# An antibody Fv against the UPF0235 protein UW94_C0013G0018

The surface this binder covers combines beta strands, neighbouring loops and a small piece of helix. The strands present aliphatic side chains among charged ones, while the loops offer lysine, arginine and backbone groups available for hydrogen bonding. It belongs to the UPF0235 protein UW94_C0013G0018 from the Parcubacteria group, and the binder is an antibody Fv with heavy (HC) and light (LC) variable domains.

Target sequence: MKIIVHVKPRSSQAKVEQISDEEYKVWVRAVPEKGRANEEMQQLLADYFQIKRSAVRLVIGKTAREKLVEIIGK

Starting design: VH: EVQLVQSGAEVKKPGESLKISCKGSGYTFTSHVLAWVRQMPGKGLEWMGMIYPRDSWTRYSPSFQGQVTISADKSITTAYLQWSSLKASDTAMYYCARYGEEPEDTIAYWGQGTLVTVSS VL: DIVMTQTPLSSPVTLGQPASISCRSSQSLLYDFYENQLSWLQQRPGQPPRLLIYKASNRFSGVPDRFSGSGAGTDFTLKISRVEAEDVGVYYCMQSLKFPNTFGGGTKVEIK

Backbone model:
Amino acid sequence: MKIIVHVKPRSSQAKVEQISDEEYKVWVRAVPEKGRANEEMQQLLADYFQIKRSAVRLVIGKTAREKLVEIIGK
Amino acid sequence: EVQLVQSGAEVKKPGESLKISCKGSGYTFTSHVLAWVRQMPGKGLEWMGMIYPRDSWTRYSPSFQGQVTISADKSITTAYLQWSSLKASDTAMYYCARYGEEPEDTIAYWGQGTLVTVSS
Amino acid sequence: DIVMTQTPLSSPVTLGQPASISCRSSQSLLYDFYENQLSWLQQRPGQPPRLLIYKASNRFSGVPDRFSGSGAGTDFTLKISRVEAEDVGVYYCMQSLKFPNTFGGGTKVEIK
């Protein structure tokens, strides 16, 4: 499954919200440093979809506000 | 070295179909997102859409959604841009382009372009 | 979509003199790592675009050091320290922060 993720870093909240069938918004507390925001995003999505963090893969957008994320598996 | 080699120029009439190609070499084709970019005569650049060749996942610019089809054949490391019915307004130069690793998320490599001329 | 506005539309330059091109975005291009997702492309006559500068100020491989980029947020500048005949062409800024990626309208650099 492929989704578009809009990431909000340095948030007071850590949450996932589905915007549409293929679009999600993710708020992360992480500061924008050394991939920490991306790691927190991956963990929050893994928790949301009840899968392993390794099943949440960034396809493109590691350094962009809109990310293509693959949810691998079942 | 990364190379994107596109098919040759096309002269078509309105209503005809067309499929143009972009062959990638010098990298792992299935590991990189590829985009198509339009340049109308005397105009700037327009991002049309992209494809992830590993599974052919595509995303289109809203302006091009339903107007073209982007596809890939990973067995021959080739991406395609396709029209079912050409219009005179489709006359343009079309580039395939690949996103880089360094730089990340930036269009870094460009094909030589395919000129499509649609005239009655 | 992020709108990219370039000035000037045309920049006639005497050979060996500097050129400066401005690009403004409708929203900040700053990413979480203090990096600005702004690139500069060169399109020589009859050729495809070529990446010159990425992340506002980094030269891509094989780009001469007479090309430099600066700026942050919404305002960016490409400079050519000494224009050579081979630098004739159209220069585009491009943002990589969001999809669709969007381009400035272009600046034509020409020798006068």
């Amino acid at each position: 499954m492929k989704i578009i993720v809009h990431v909000k870093p340095r948030s007071s909240q850590a949450k996932v919200e589905q915007i549409s069938d293929e679009e999600y918004k993710v708020w992360v507390r992480a500061v924008p440093e050394k991939g920490r925001a991306n790691e927190e995003m991956q963990q929050l999505l893994a928790d949301y979809f009840q899968i392993k963090r390794s099943a949440v893969r960034l396809v493109i957008g590691k350094t962009a506000r809109e990310k293509l994320v693959e949810i691998i598996g079942k | 070295e990364v190379q994107l080699v596109q098919s040759g120029a096309e002269v078509k009439k309105p209503g005809e179909s067309l499929k143009i190609s972009c062959k990638g070499s010098g990298y792992t084709f299935t590991s990189h997102v590829l985009a198509w970019v339009r340049q109308m005569p005397g105009k700037g650049l327009e991002w049309m859409g992209m494809i992830y060749p590993r599974d052919s996942w595509t995303r289109y610019s809203p302006s091009f959604q339903g107007q073209v089809t982007i596809s890939a054949d990973k067995s021959i490391t080739t991406a395609y841009l396709q029209w079912s019915s050409l219009k005179a307004s489709d006359t343009a130069m079309y580039y395939c382009a690949r996103y880089g690793e360094e730089p990340e998320d930036t269009i870094a490599y460009w094909g030589q372009g395919t000129l499509v001329t649609v005239s009655s | 979509d992020i709108v990219m506005t370039q000035t000037p539309l045309s920049s006639p330059v005497t050979l060996g003199q500097p050129a400066s091109i401005s690009c403004r975005s409708s929203q900040s291009l700053l990413y979480d790592f203090y990096e600005n997702q702004l690139s500069w492309l060169q399109q020589r006559p009859g050729q495809p675009p070529r990446l010159l500068i990425y992340k506002a100020s980094n030269r891509f491989s094989g780009v001469p050091d007479r090309f430099s980029g600066s700026g942050a947020g919404t305002d960016f500048t490409l400079k050519i320290s000494r224009v050579e005949a081979e630098d004739v062409g159209v220069y585009y800024c491009m943002q990589s922060l969001k999809f669709p990626n969007t381009f400035g309208g272009g600046t034509k650099v020409e020798i006068k």

Every structure and every change in binding described here is computed, not measured. Residues are numbered sequentially along each chain, without an antibody numbering scheme, and binder residues carry the label HC or LC. Each candidate is made from, and compared with, the best design so far, called the template.

In the starting model, the heavy chain covers the strands. HC Val33 and HC Tyr99 rest on target Ile60, HC Trp57 lies across target Lys2, Ile4 and Leu68, and HC Asp55 pairs with target Lys2. Both chains meet the target loop from Gly61 to Arg65: HC Asp105 hydrogen bonds to the backbone of its first part, and the light-chain loops CDR-L1 and CDR-L3 gather around the rest.

Candidate 1. After HC p.Trp57Tyr and LC p.Tyr31Met, the predicted affinity for the target is lower. In the template, HC Trp57 in CDR-H2 spreads its ring over target Lys2, Ile4 and Leu68. LC Tyr31 in CDR-L1 lies against target Thr63, Ala64 and Arg65, and hydrogen bonds to Asn38, Lys67 and the backbone of Lys62. The candidate yields no reliable model of the complex, so its contacts are unknown. One swap shrinks an aromatic surface and the other removes both a ring and a hydroxyl; either or both could be responsible. Neither is kept.

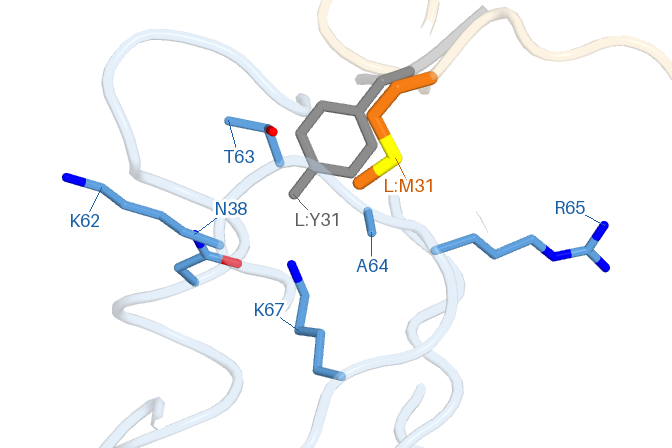
Close-up of LC p.Tyr31Met, with the old side chain in gray, the new one in orange, and target residues including Asn38, Lys62, Arg65 and Lys67 in blue. Only one of the repeated predictions is pictured each time, with dashes for its possible hydrogen bonds; the discussion ignores those that don't recur across predictions.

Candidate 2. Binding is modelled for LC p.Phe33Gly, which neither helps nor hurts appreciably. LC Phe33 in CDR-L1 leans on target Pro32 and Glu33, whereas glycine makes no lasting contact. The hydrogen bond from LC Gln37 to the backbone of target Thr63 also disappears. That a whole ring can go with so little effect suggests this contact contributes little. The template keeps its phenylalanine.

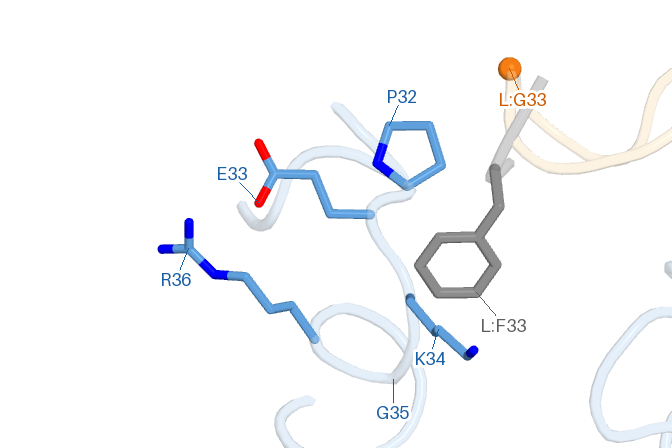
LC p.Phe33Gly beside the target stretch from Pro32 to Arg36.

Candidate 3. In the case of HC p.Glu104Thr, predicted binding is essentially unaffected. HC Glu104 in CDR-H3 touches target Lys62 without forming a salt bridge, and the shorter threonine has no consistent partner. HC Glu102 takes up contact with that lysine, which may compensate. Elsewhere, HC Arg59 moves its salt bridge from target Glu66 to Glu23, and LC Phe99 reaches target Ile4. The swap is not carried forward.

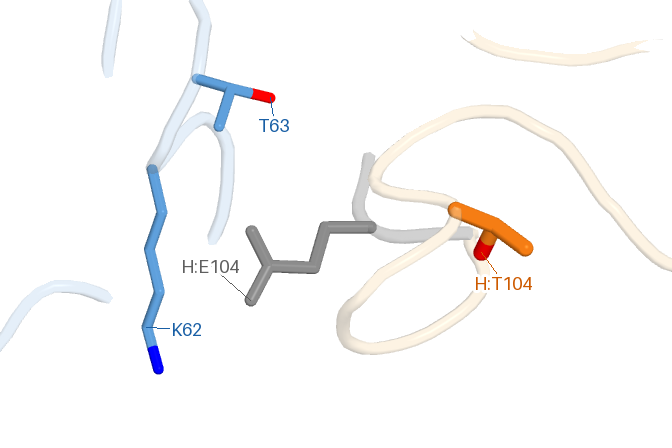
HC p.Glu104Thr with target Lys62 and Thr63.

Candidate 4. With LC p.Tyr31Asp introduced, the computed affinity of the binder for the target falls. No dependable bound arrangement emerges, so the explanation rests on what the tyrosine does in the template. Aspartate is probably too short to cover target Thr63 to Arg65 or to reach Asn38 and Lys67, and burying its charge would be costly. As a single swap, it shows that this position is sensitive in its own right. LC Tyr31 stays.

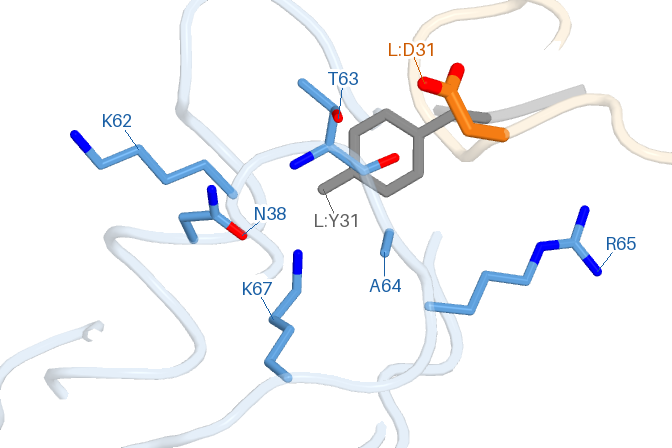
LC p.Tyr31Asp among target Asn38, Lys62 to Arg65, and Lys67.

Candidate 5. Introducing HC p.Asp55Glu into the binder keeps its predicted affinity about where it is. HC Asp55 in CDR-H2 forms a salt bridge with target Lys2. Glutamate, longer by a methylene, still touches that lysine but loses the bridge and brings its charge close to target Glu70. HC Tyr52 also leaves target Lys2, and LC Gln37 loses its bond to the backbone of target Thr63. These changes look unfavorable, so the contacts do not explain the neutral result. The template is unchanged.

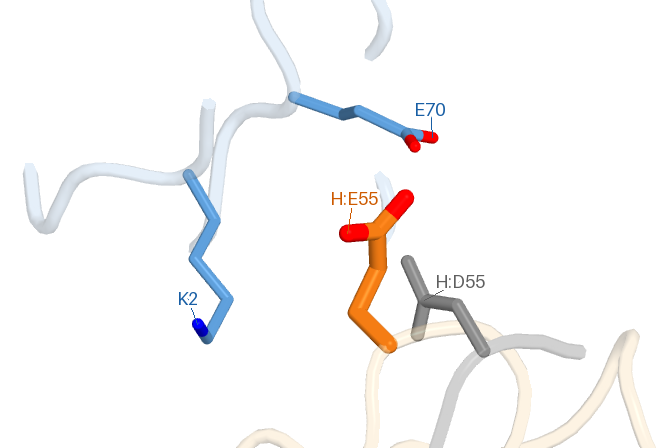
HC p.Asp55Glu with target Lys2 and Glu70.

Candidate 6. Relative to the template, LC p.Leu97Asp is predicted to bind better. LC Leu97 in CDR-L3 lies against target Arg65, and their backbones share a hydrogen bond. Aspartate still touches the arginine and bonds to its backbone, but adds a salt bridge to it and a main-chain hydrogen bond with target Glu66. Giving the arginine a countercharge is the likely benefit, although the wider interface also adjusts. The LC Ser28 backbone bonds to target Arg65, HC Trp57 bonds to target Glu22, HC Arg59 trades target Glu66 for Glu23, and LC Tyr31 releases the backbone of target Lys62. This candidate becomes the template.

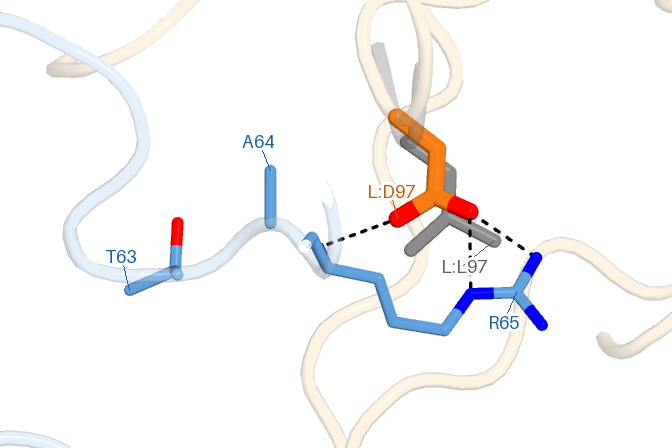
LC p.Leu97Asp beside target Thr63, Ala64 and Arg65.

Candidate 7. After LC p.Asp97Trp, the expected affinity for the target is far lower. The aspartate pairs with target Arg65 where the two backbones run close together, and with tryptophan the binder cannot be placed with confidence. An indole cannot supply the salt bridge, and its bulk may also hold the backbones apart. The template retains LC Asp97.

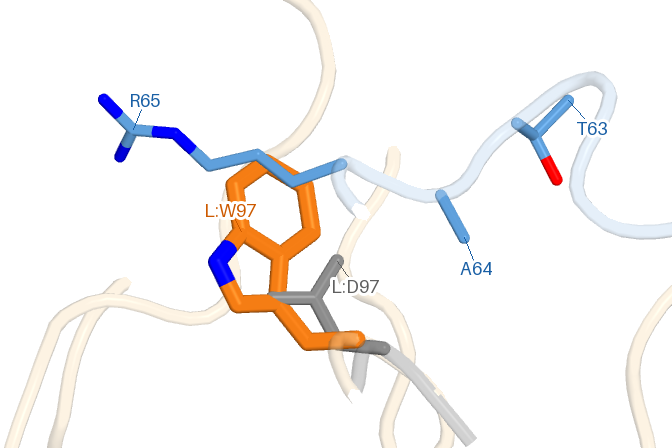
LC p.Asp97Trp with target Thr63, Ala64 and Arg65.

Candidate 8. Binding is evaluated for LC p.Asp97Ser, which is predicted to hurt it. Serine maintains main-chain hydrogen bonds with target Arg65 and Glu66, but gives up the salt bridge and the packing against the arginine. The bonds from LC Ser28 to target Arg65 and from HC Trp57 to target Glu22 go too, and HC Arg54 approaches the similarly charged target Lys2. A small polar residue evidently fits, so the loss points to the value of the negative charge. The swap is dropped.

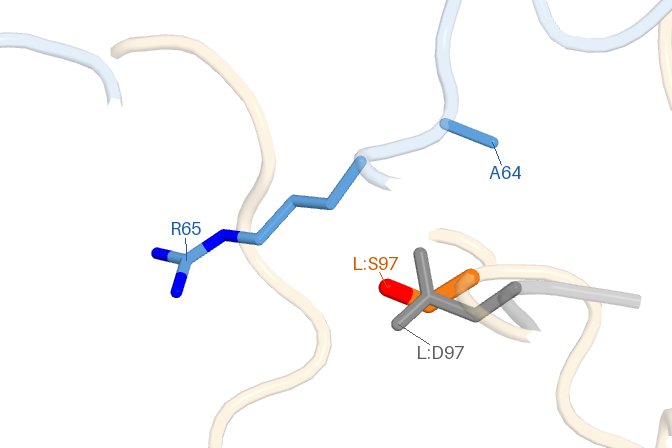
LC p.Asp97Ser next to target Ala64 and Arg65.

Candidate 9. As for LC p.Glu35Phe, modelled binding improves. LC Glu35 in CDR-L1 touches only target Thr63, while phenylalanine keeps that contact and extends to target Lys34. A lysine has a long hydrocarbon stem as well as a charged tip, so it can be a good neighbour for a ring. The gain plausibly comes from broader packing, and from removing a carboxylate that has no salt bridge to the target. LC Phe35 joins LC Asp97 in the template.

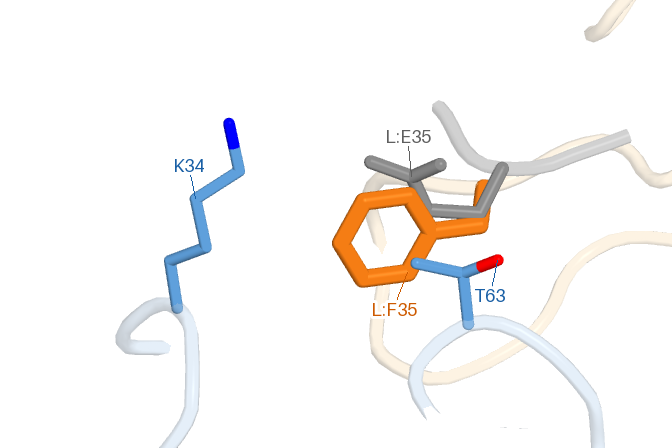
LC p.Glu35Phe with target Lys34 and Thr63.

Candidate 10. With LC p.Asp97Leu introduced, the predicted affinity falls steeply. Restoring the original leucine removes the charge that pairs with target Arg65, and no trustworthy complex is obtained. The direction agrees with candidate 6. The severity is harder to explain, since the starting design does dock with leucine here and differs from this candidate only at LC position 35. The aspartate stays.

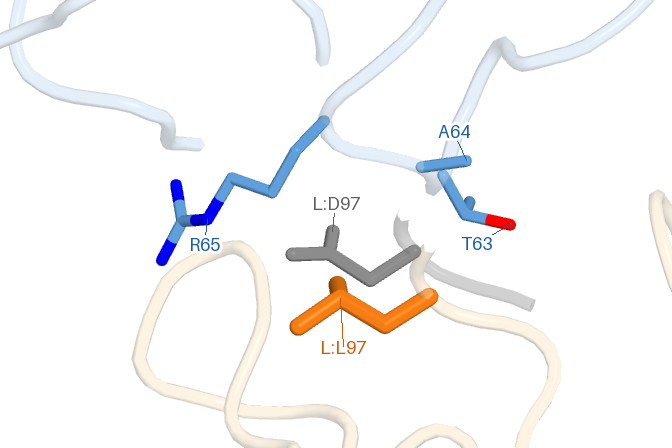
LC p.Asp97Leu alongside target Thr63, Ala64 and Arg65.

Candidate 11. Introducing HC p.Tyr99Phe and LC p.Asp97Met into the binder greatly lowers its computed affinity. In CDR-H3, HC Phe99 rests on target Ile60 as the tyrosine does. LC Met97 lies against target Ala64 and Arg65 and keeps the main-chain bond with Glu66, but lacks the aspartate's salt bridge and hydrogen bonds to Arg65. That arginine also loses its bonds to the backbones of LC Ser28 and LC Leu30, and LC Tyr31 leaves target Val7. New contacts from HC Glu104 to target Lys62 and from LC Phe99 to target Ile60 evidently do not compensate. Earlier results make the methionine the likelier cause, but the HC swap is not tested alone. Neither is kept.

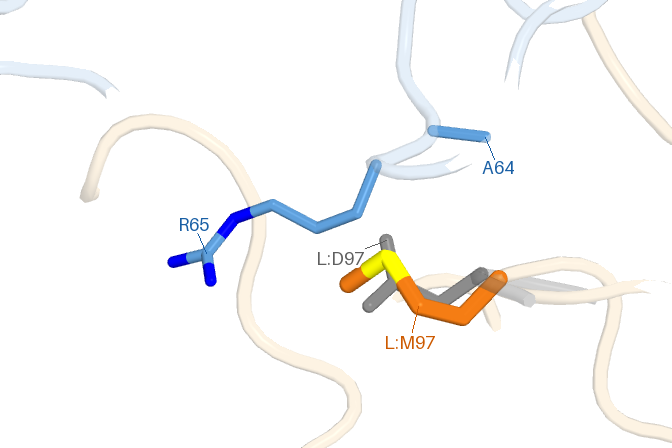
LC p.Asp97Met with target Ala64 and Arg65.

Candidate 12. Relative to the template, LC p.Tyr31Glu is expected to bind far worse. The tyrosine now nestles against target Val7, Thr63, Ala64, Arg65 and Lys67, with hydrogen bonds to Asn38 and Lys67. Glutamate holds no stable contact, despite the basic residues nearby. Around it, LC Leu30 loses its backbone bond to target Arg65, LC Phe35 leaves target Lys34, and LC Lys98 leaves target His6 and sits near the like charge of Arg65. Together with candidate 4, this suggests a site that needs the ring's shape more than a complementary charge. The template keeps tyrosine.

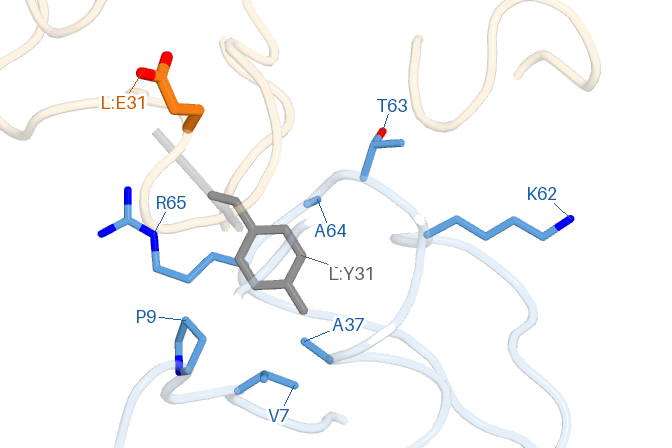
LC p.Tyr31Glu among target Val7, Pro9, Ala37 and Lys62 to Arg65.

Candidate 13. After LC p.Tyr34Trp, the predicted affinity for the target is about the same. LC Tyr34 in CDR-L1 hydrogen bonds to the backbone of target Pro32 and lies against Glu33 and Lys34. Tryptophan covers the same residues without the hydrogen bond, so added packing may offset the lost polar contact. The swap is not adopted.

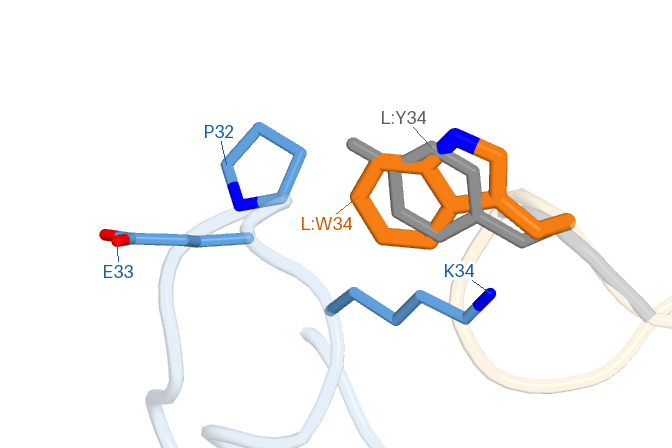
LC p.Tyr34Trp beside target Pro32, Glu33 and Lys34.

Candidate 14. Binding is computed for LC p.Lys98Val, which helps it. LC Lys98 in CDR-L3 touches target His6 and Glu66, with no salt bridge to the glutamate. Valine touches only Glu66, so the contacts alone do not account for the gain. Possibly it helps to remove a positive charge near target Arg65, or the branched side chain steadies a stretch of backbone that bonds to the target. LC Val98 enters the template.

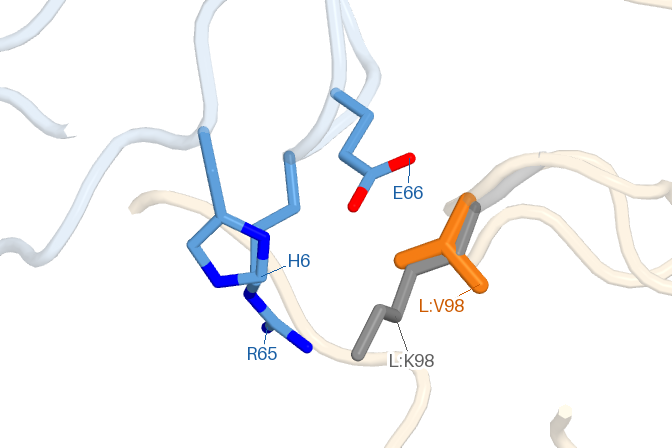
LC p.Lys98Val with target His6, Arg65 and Glu66.

Candidate 15. In the case of HC p.Glu102Asp together with HC p.Pro103Glu, predicted binding improves. Neither of these CDR-H3 positions has a lasting target contact in the template. HC Asp102 now lies against target Lys62 and forms a salt bridge with it, while HC Glu103 remains without a partner. HC Trp57 gains packing with target Glu22 and LC Phe99 with target Ile60, and LC Gln37 loses its bond to the backbone of target Thr63. The new bridge is an appealing explanation, but replacing proline may also let the loop reshape, so the credit belongs to the pair. Both swaps are kept.

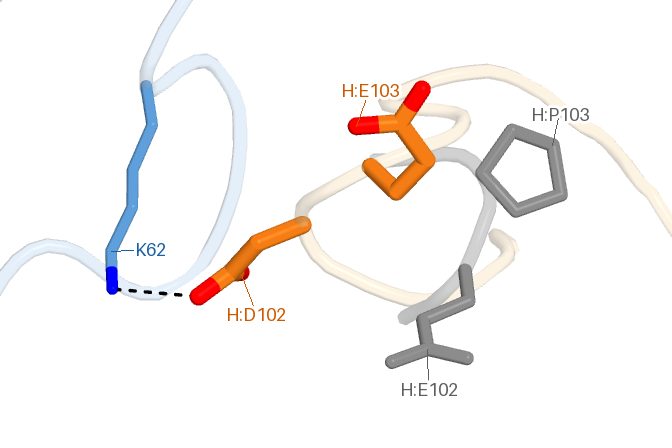
HC p.Glu102Asp and HC p.Pro103Glu near target Lys62, with the old binder laid onto the new pose.

Candidate 15 is the best design overall. It carries LC p.Glu35Phe, LC p.Leu97Asp, LC p.Lys98Val, HC p.Glu102Asp and HC p.Pro103Glu. Its interface is modelled with confidence, and it is predicted to bind far better than the starting design.

Final design: VH: EVQLVQSGAEVKKPGESLKISCKGSGYTFTSHVLAWVRQMPGKGLEWMGMIYPRDSWTRYSPSFQGQVTISADKSITTAYLQWSSLKASDTAMYYCARYGEDEEDTIAYWGQGTLVTVSS VL: DIVMTQTPLSSPVTLGQPASISCRSSQSLLYDFYFNQLSWLQQRPGQPPRLLIYKASNRFSGVPDRFSGSGAGTDFTLKISRVEAEDVGVYYCMQSDVFPNTFGGGTKVEIK

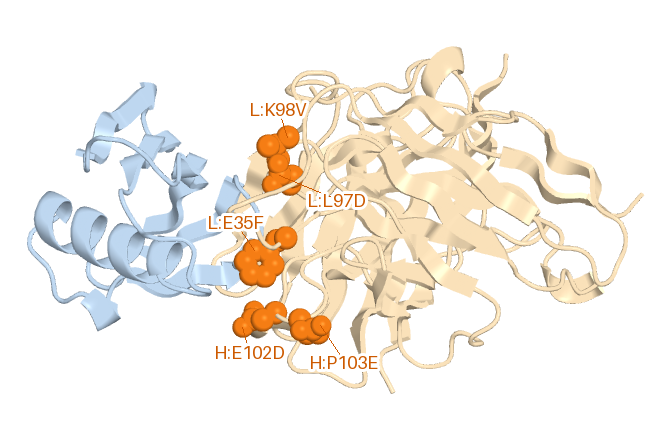
The whole final complex, with the target in pale blue, the binder in pale orange, and side chains that differ from the start as orange spheres.

The predictions favor a binder that holds the target loop from Gly61 to Arg65, with aspartate at LC 97 facing target Arg65 and tyrosine at LC 31 lying along the loop. In the final model that tyrosine retains its packing but not its hydrogen bonds, which hints that the ring matters most. They also favor phenylalanine at LC 35 against target Lys34 and Thr63, valine over lysine at LC 98, and the pair HC Asp102 and HC Glu103, with the aspartate meeting target Lys62.

Other contacts are present in both the starting and final models, though no single swap tests them: HC Asp105 on the loop backbone, HC Trp57 over target Ile4 and Leu68, and HC Val33, HC Tyr99 and LC Phe99 around target Ile60. LC 33, LC 34, HC 55 and HC 104 each tolerate the one replacement tried. The predictions argue against uncharged residues at LC 97, especially bulky hydrophobic ones, and against acids in place of LC Tyr31. On this basic loop, they favor negative charge where it can form a salt bridge without displacing a well-seated ring.